Interviewer: Which surface of the target does the binder cover?

Designer: A patch of strands, loops and helix on a YraN family protein from Marinomonas. The binder is a nanobody, and numbering runs sequentially along each chain. All structures and binding effects here are computed, not measured.

Interviewer: The target sequence is: MQRKQAQTNDLPLKKTIGNQAEKLAKLFLENENLTFIENNFLCQFGEIDLIFTDSNSIIFVEVRYRSSKSRGSAAESITLSKQRKVSKSAQYWLKKQQLELSPIRFDAILFDGEVSINNLNWIKAIF

The starting nanobody, our first template, is: DVQLQASGGGSVQAGGSLRLSCVASQNISNVNLLGWYRQVPGSQRERVALILGGLRLYAGSVEGRFTISRDNAKNSIYLQMNNLKPEDSAVYYCRAYFGEYYWGQGTQVTVSS

Predicted starting complex, target first:
């Protein structure tokens, strides 16, 4: 049997797992009655993984994961520097939509271990 | 690729009405960020009306006069413009997010005094 060909050599394993984590987070949040707006917003200050609304607020979501070899929780990987970048990126998105006065919230979806529902932790209003 | 076709512009006297239409080449039922923008020469595009999930949001200058709506069965977005003023004259563009942002080619609205 031929091994799976190296056409995926141009897609690092971490990027593929990251894409799976974001897709699962999106489906989870949709099942929790949030409305998906946009993903992977990139700007000069950083990026926002997922953007949702609950019809009252715009919710900016950070998706994080750890490999099965990692110690500690995925929440420990969200530094103050990252929080500032996410906040600036959210304000930039709001400016581009001309929604600067809208209520907002920052949430995280954290996978501790393999990317699965059993390892998913949703932390509302994480900062 | 997604294509957005905007239409319904034209010339109208102040106080008149127009209805803009934007037809998407793909299903819009799962699209939750879509709206209408306008631009006069020399300015950036201004948000006129936005559908953000269940929310409808309007620029202050058009509040009470314009109504955004959608018809998912027709893959269409509409802008009903009532009580038009000369300052509403612009090229109007629809925009929608299908994993990427797509813009219509624009439709000219001209309101004369």
């Amino acid at each position: 049997m031929q091994r799976k060909q190296a056409q995926t050599n141009d897609l690092p394993l971490k990027k593929t797992i990251g894409n799976q984590a974001e897709k699962l987070a999106k489906l989870f949040l949709e099942n929790e009655n949030l409305t998906f707006i946009e993903n992977n917003f990139l700007c000069q200050f950083g990026e926002i993984d997922l953007i949702f609304t609950d019809s009252n607020s715009i919710i900016f979501v950070e998706v994080r994961y750890r490999s099965s070899k990692s110690r500690g929780s995925a929440a420990e990987s969200i530094t103050l520097s990252k929080q500032r970048k996410v906040s600036k990126s959210a304000q930039y998105w709001l400016k581009k939509q001309q929604l600067e006065l809208s209520p907002i919230r920052f949430d995280a979806i954290l996978f501790d271990g393999e990317v699965s529902i059993n390892n998913l932790n949703w932390i509302k209003a994480i900062f | 690729d997604v294509q957005l076709q905007a239409s319904g512009g034209g010339s109208v006297q102040a106080g008149g009405s127009l209805r803009l239409s934007c037809v998407a080449s793909q299903n819009i039922s799962n699209v939750n960020l879509l709206g209408w923008y306008r631009q006069v020469p020399g300015s950036q595009r201004e948000r006129v009306a936005l559908i953000l999930g269940g929310l409808r949001l309007y620029a202050g200058s058009v509040e009470g006069r314009f109504t955004i709506s959608r018809d998912n069965a027709k893959n269409s977005i509409y802008l009903q413009m009532n009580n038009l003023k000369p300052e509403d004259s612009a090229v109007y563009y629809c925009r929608a997010y299908f994993g990427e942002y797509y813009w219509g080619q624009g439709t000219q609205v001209t309101v004369s005094s």

What happens with L33R in CDR1, plus L52Y and L55Q in CDR2?

Designer: Binder Leu33 rests on target Ile37, Leu52 on target Ile37 and Ile58, and Leu55 on target Ser55. Predicted affinity decreases sharply, and no reliable pose emerges. Charge and bulk probably suit those isoleucines poorly.

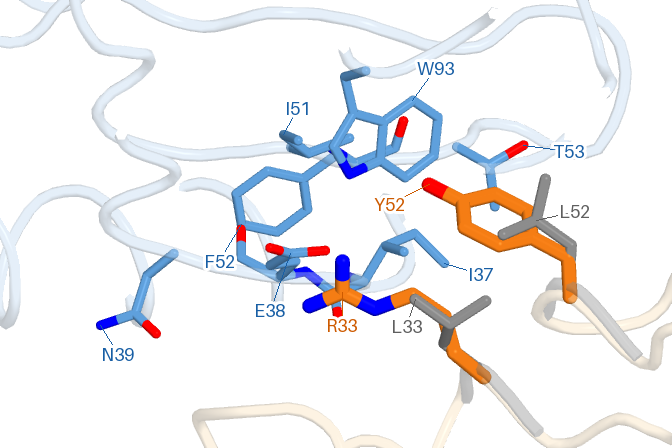
L52Y and L33R near target Ile37 and Trp93, with old side chains gray, new ones orange and target residues blue. Here and below, any dashes link polar atoms that lie close in one sampled model; only those that persist from model to model count as bonds in the text.

Interviewer: And L52V and L57Y in CDR2, with Y101L in CDR3?

Designer: Binder Leu52 touches both isoleucines, Leu57 meets target Leu99, and Tyr101 hydrogen-bonds to target Glu38 and Gln97. This is a much poorer predicted binder, with uncertain placement. Lost packing and hydrogen bonds could both contribute.

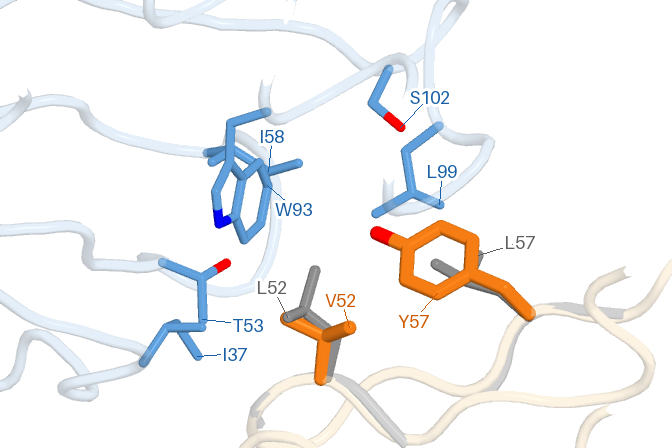
L52V and L57Y near target Ile37, Ile58 and Leu99.

Interviewer: What about Y97H and Y101H in CDR3?

Designer: Both tyrosines lie against target Glu38, and binder Tyr97 hydrogen-bonds to target Asn39. Predicted affinity decreases greatly, leaving no dependable pose. The shorter histidines may not reach the same partners.

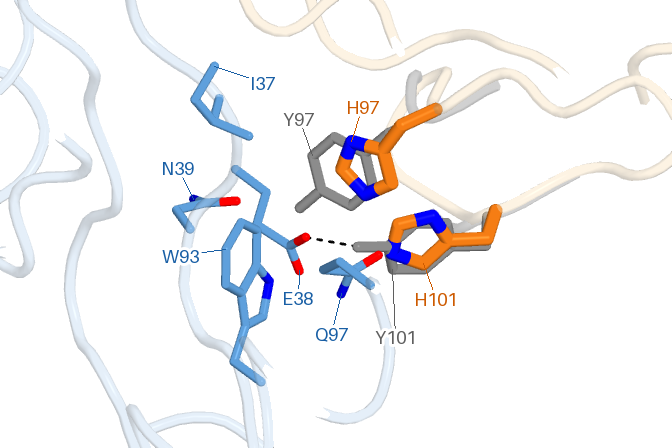
Y97H and Y101H near target Glu38, Asn39 and Gln97.

Interviewer: L50M in CDR2 with R95M in CDR3?

Designer: The leucine contacts target Leu99, and the arginine hydrogen-bonds to target Gln97. The result is a far poorer predicted binder, its contacts unresolved. Methionine's side chain cannot donate that bond, which may matter.

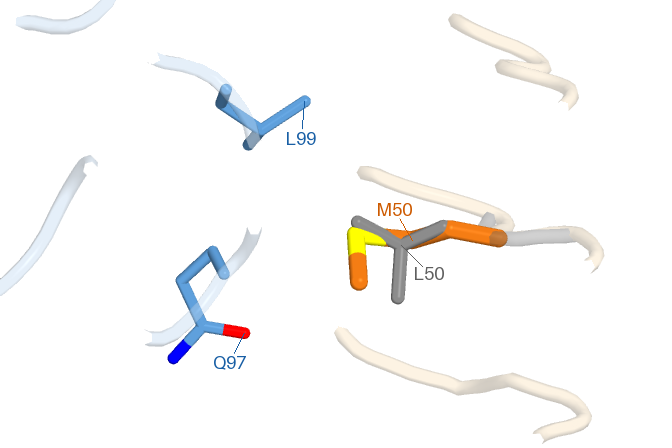
L50M beside target Gln97 and Leu99.

Interviewer: How do L33I, L50P and Y101F fare?

Designer: The original residues lean on target Ile37, Leu99 and Glu38, respectively. Predicted affinity decreases steeply, and the docking is uncertain. Proline may distort the backbone, while phenylalanine lacks tyrosine's hydrogen-bonding hydroxyl.

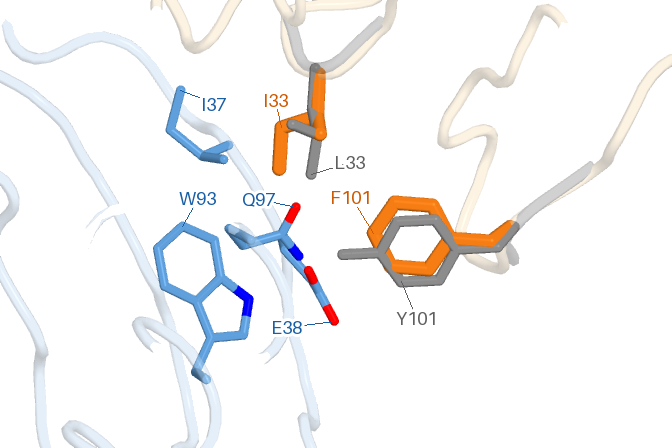
Y101F and L33I near target Ile37, Glu38 and Gln97.

Interviewer: Next, N32D in CDR1, with L55N and R95Q?

Designer: Binder Asn32 touches target Thr35 and hydrogen-bonds to the target's Phe36 backbone; the other two meet target Ser55 and Gln97. This makes a much poorer predicted binder, without a clear pose. Aspartate may fail to replace asparagine as a hydrogen-bond donor, though any of the three could be responsible.

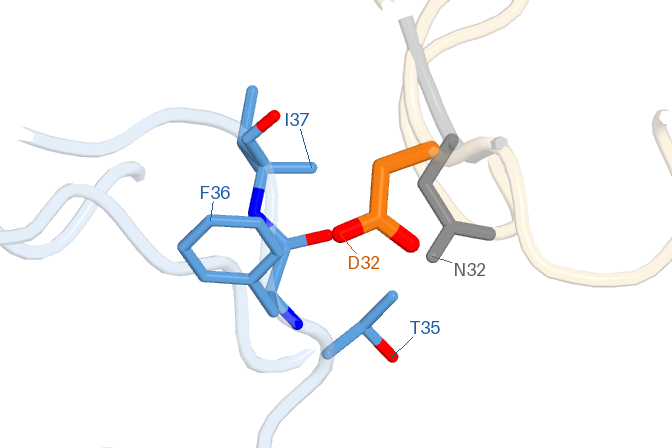
N32D beside target Thr35 and Phe36.

Interviewer: G53S in CDR2, together with Y97Q?

Designer: The glycine only grazes target Thr35, Ile37 and Thr53, while the tyrosine engages target Glu38 and Asn39. Predicted affinity decreases markedly, with no trustworthy pose. Crowding or the missing ring might explain it.

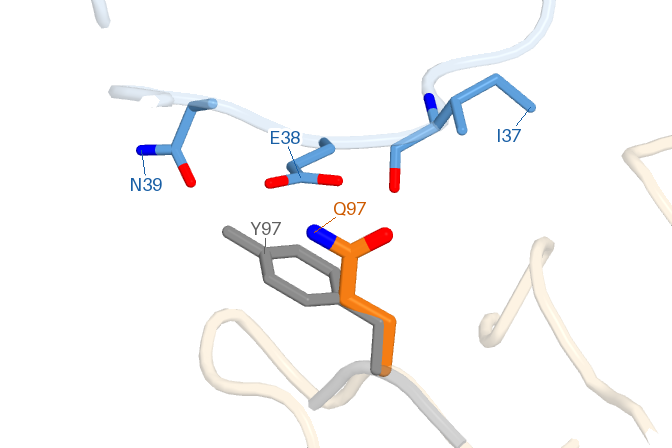
Y97Q beside target Glu38 and Asn39.

Interviewer: What does Y101N do alone?

Designer: It replaces the tyrosine bonded to target Glu38 and Gln97, and gives a far poorer predicted binder. Its placement is unclear; asparagine is perhaps too short to bridge those partners.

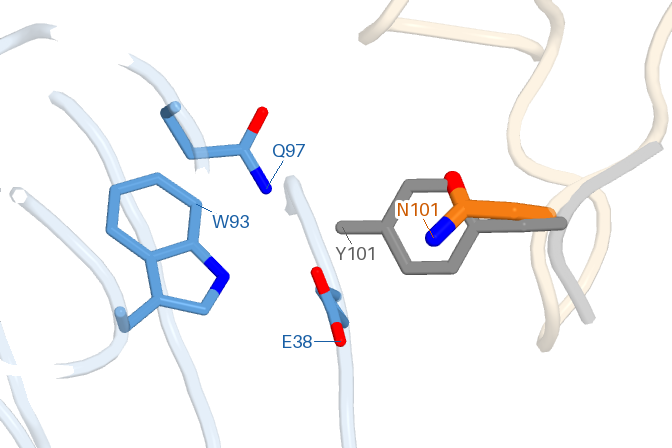
Y101N near target Glu38, Trp93 and Gln97.

Interviewer: And Y101R?

Designer: The same tyrosine contacts are at stake. Predicted affinity again decreases sharply, without a settled pose. Arginine could be repelled by nearby target Lys96. The starting design remains the template.

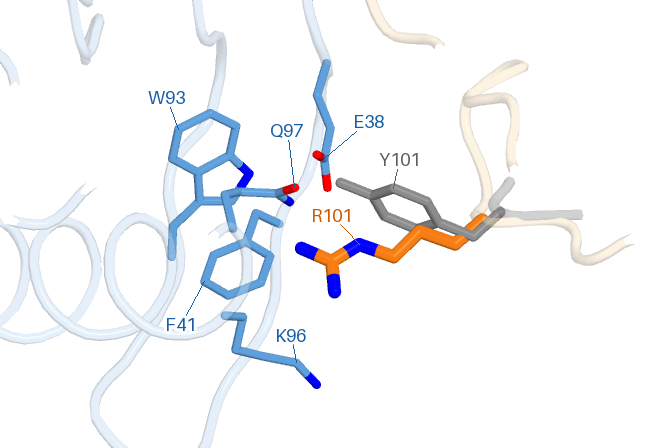
Y101R near target Glu38, Lys96 and Gln97.

Interviewer: What comes of L57F with F98D in CDR3?

Designer: Binder Leu57 touches target Leu99, while binder Phe98 has no lasting contact. Predicted affinity increases, and both mutations enter the template. The new phenylalanine still meets target Leu99, the aspartate finds no steady partner, and binder Leu33 gains contact with target Gln97. Packing may improve, but this step cannot separate the two mutations.

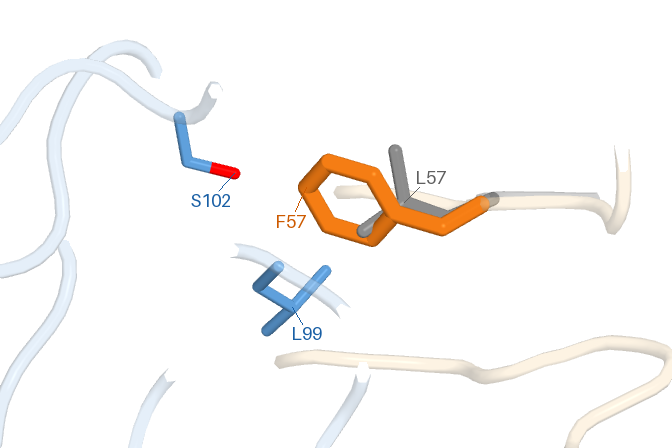
L57F beside target Leu99 and Ser102.

Interviewer: What about Y101D?

Designer: The tyrosine still bonds to target Glu38 and Gln97. Its replacement yields a better predicted binder, which becomes the template. Binder Asp101 forms a salt bridge with target Lys96. Elsewhere in the binder, Leu33 reaches target Trp93, the backbones of framework Arg45 and Arg47 gain hydrogen bonds to target Gln98, and Tyr97 loses its bonds to target Asn39. Negative charge plausibly supplies what asparagine and arginine cannot, although those were on the earlier template.

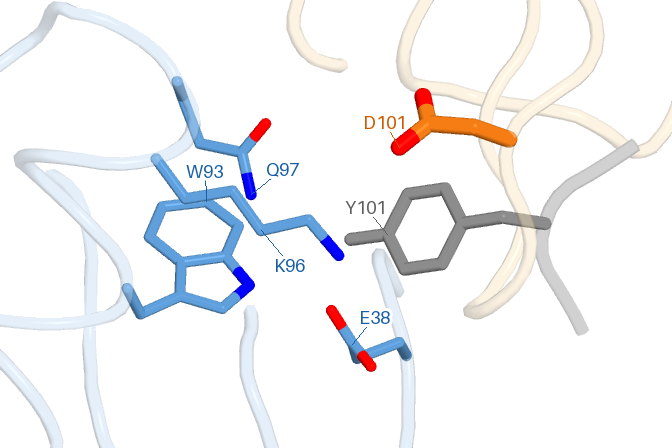
Y101D near target Glu38, Lys96 and Gln97.

Interviewer: And G99K in CDR3?

Designer: That glycine just brushes target Glu38. Predicted affinity decreases greatly. Yet the lysine hydrogen-bonds to target Asn39, including its backbone, and binder Leu55 gains contact with target Ser57. The contacts do not explain this result.

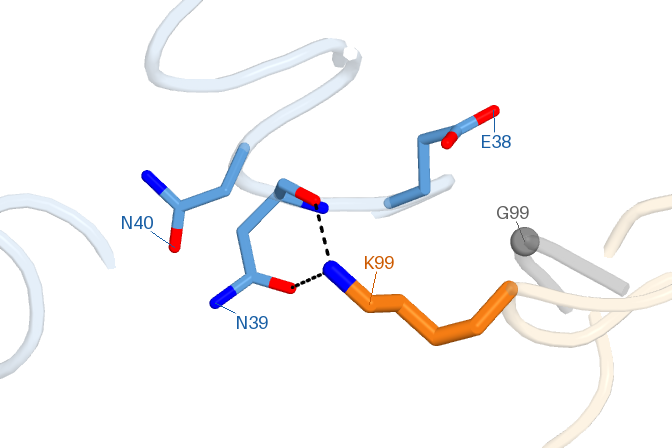
G99K near target Glu38, Asn39 and Asn40.

Interviewer: How about G53I, L55Y and F57H, all in CDR2?

Designer: The glycine skims the target's strands, the leucine now covers target Thr53, Ser55 and Asn56, and the phenylalanine meets target Leu99 and Ser102. This is a much poorer predicted binder that cannot be placed reliably. Added bulk may crowd the loop.

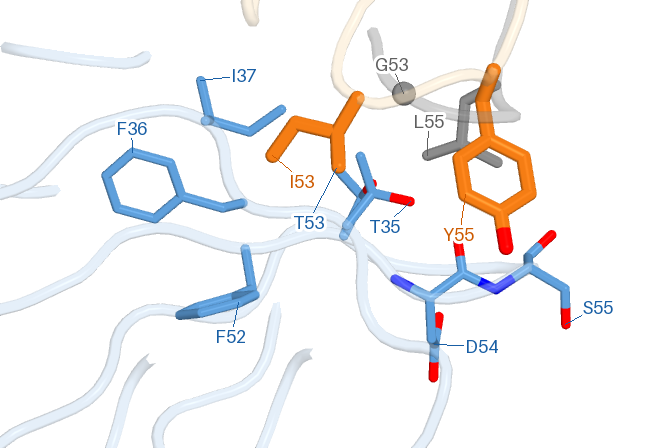
L55Y and G53I near target Thr35, Thr53 and Ser55.

Interviewer: L55H by itself?

Designer: The leucine lies along target Thr53, Ser55 and Asn56. Predicted affinity decreases steeply. Histidine keeps the Ser55 contact and hydrogen-bonds to the target backbone at Asp54 and Ser55. Those bonds may not repay the lost packing and the cost of shedding water.

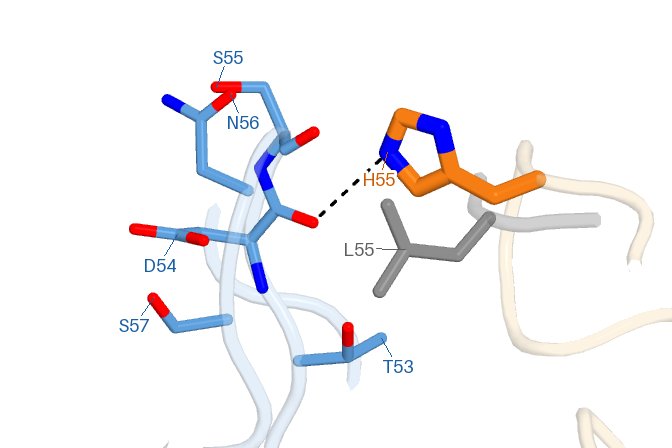
L55H beside target Asp54, Ser55 and Asn56.

Interviewer: And G53S by itself?

Designer: The glycine lightly touches target Thr35, Ile37 and Thr53. Serine makes a far poorer predicted binder, with no convincing pose. There may be no room for a side chain, or the turn may need glycine's flexibility.

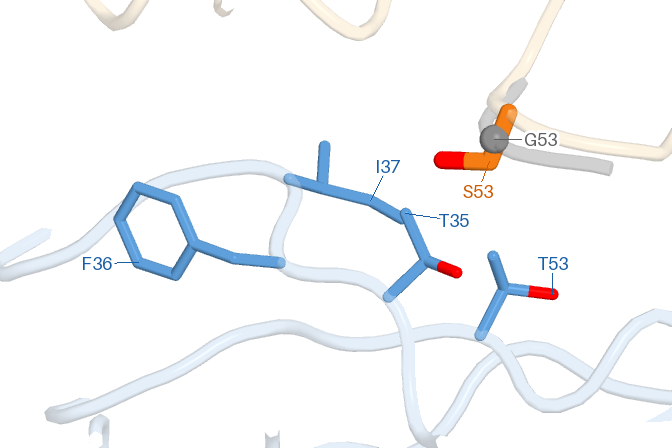
G53S near target Thr35, Ile37 and Thr53.

Interviewer: What happens with L52I, G54K and F57D in CDR2?

Designer: The leucine contacts target Ile37, Thr53 and Ile58, the glycine grazes target Thr53, and the phenylalanine touches target Leu99 and Ser102. Predicted affinity increases, so all three join the template. Binder Ile52 sits against target Thr53 and Leu99, Asp57 keeps the Leu99 contact, and Lys54 only brushes target Asn33 and Thr53. Framework Tyr37 gains a hydrogen bond to the target's Gln97 backbone, while binder Leu55 leaves target Thr53. The nanobody may seat more favorably, but no single mutation can take the credit.

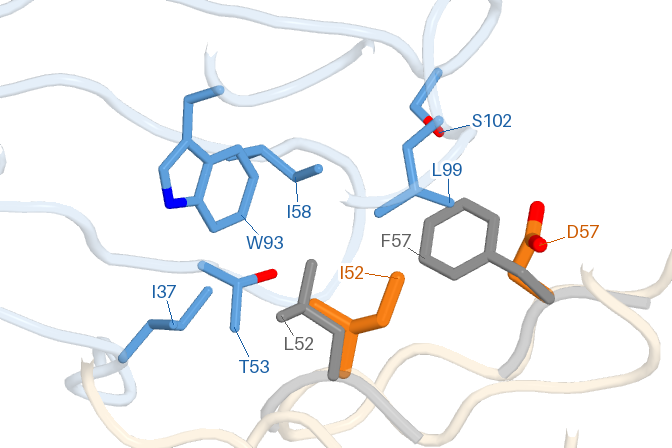
L52I and F57D near target Thr53, Leu99 and Ser102.

Interviewer: Then L33V, L55I and Y97T?

Designer: Binder Leu33 nestles among target Ile37, Trp93 and Gln97, and Leu55 follows the target loop from Ser55 to Ser57. Binder Tyr97 bonds to target Glu38 and touches target Trp93. Predicted affinity decreases sharply, and the pose is uncertain. Shorter or differently branched side chains probably leave gaps.

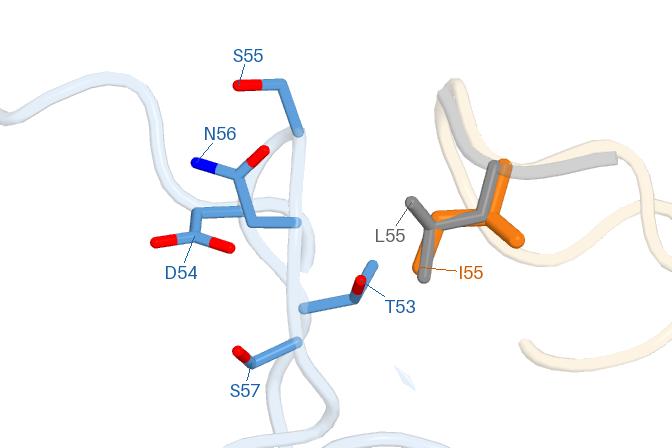
L55I beside target Ser55, Asn56 and Ser57.

Interviewer: I52T with Y97E?

Designer: The isoleucine meets target Thr53 and Leu99, the tyrosine target Glu38 and Trp93. The pair gives a much poorer predicted binder with unresolved contacts. Threonine offers less nonpolar surface, and glutamate may repel target Glu38.

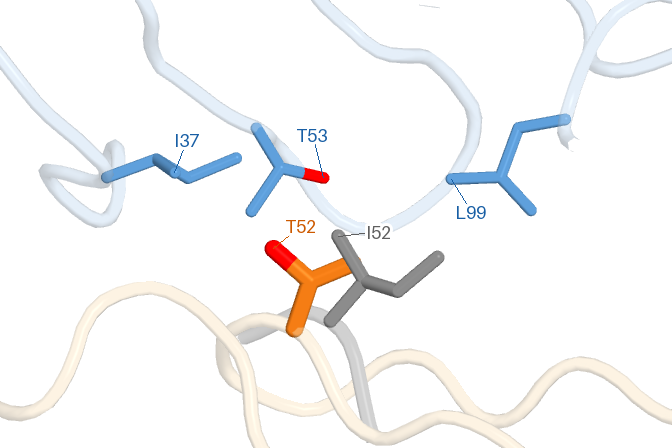
I52T near target Ile37, Thr53 and Leu99.

Interviewer: And N32Y, D57L and R95S?

Designer: The asparagine bonds to the target's Phe36 backbone, the aspartate touches target Leu99, and the arginine bonds to target Gln97. Predicted affinity decreases greatly, with no reliable placement. Losing both hydrogen bonds is a plausible cause.

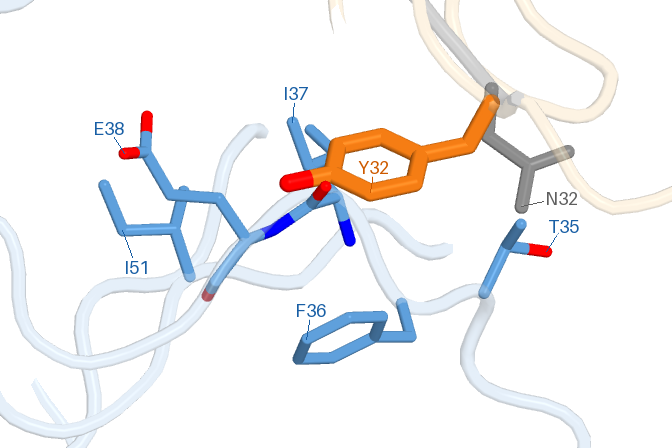
N32Y near target Thr35, Phe36 and Ile37.

Interviewer: Which design is best overall?

Designer: The template carrying L52I, G54K, L57D, F98D and Y101D, a far better predicted binder than the start, with a confidently modelled interface. Its sequence is: DVQLQASGGGSVQAGGSLRLSCVASQNISNVNLLGWYRQVPGSQRERVALIIGKLRDYAGSVEGRFTISRDNAKNSIYLQMNNLKPEDSAVYYCRAYDGEDYWGQGTQVTVSS

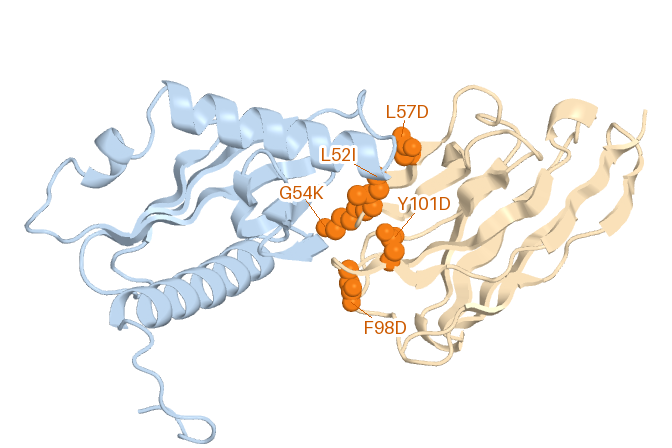
The final complex, with the target pale blue, the binder pale orange and side chains changed from the start as orange spheres.

Interviewer: So what does this target want from a binder?

Designer: The predictions favor a nonpolar center, with binder Leu33, Leu50 and Ile52 covering target Ile37, Trp93 and Leu99, and binder Leu55 along the target's Ser55 loop. Around it, binder Asn32, Arg95 and Tyr97 hydrogen-bond to target Phe36, Gln97 and Glu38, while the framework bonds to target Gln97 and Gln98. Most of those CDR positions change only in combinations, so their individual importance is inferred.

At binder position 101, the predictions favor aspartate, probably for its charge near target Lys96, although that salt bridge is not among the final design's steady contacts. Binder position 57 touches target Leu99 as leucine, phenylalanine or aspartate. The predictions favor keeping binder Gly53 and Gly99, and avoiding histidine at 55, asparagine or arginine at 101, and combinations that make the center more polar or remove Arg95 or Tyr97.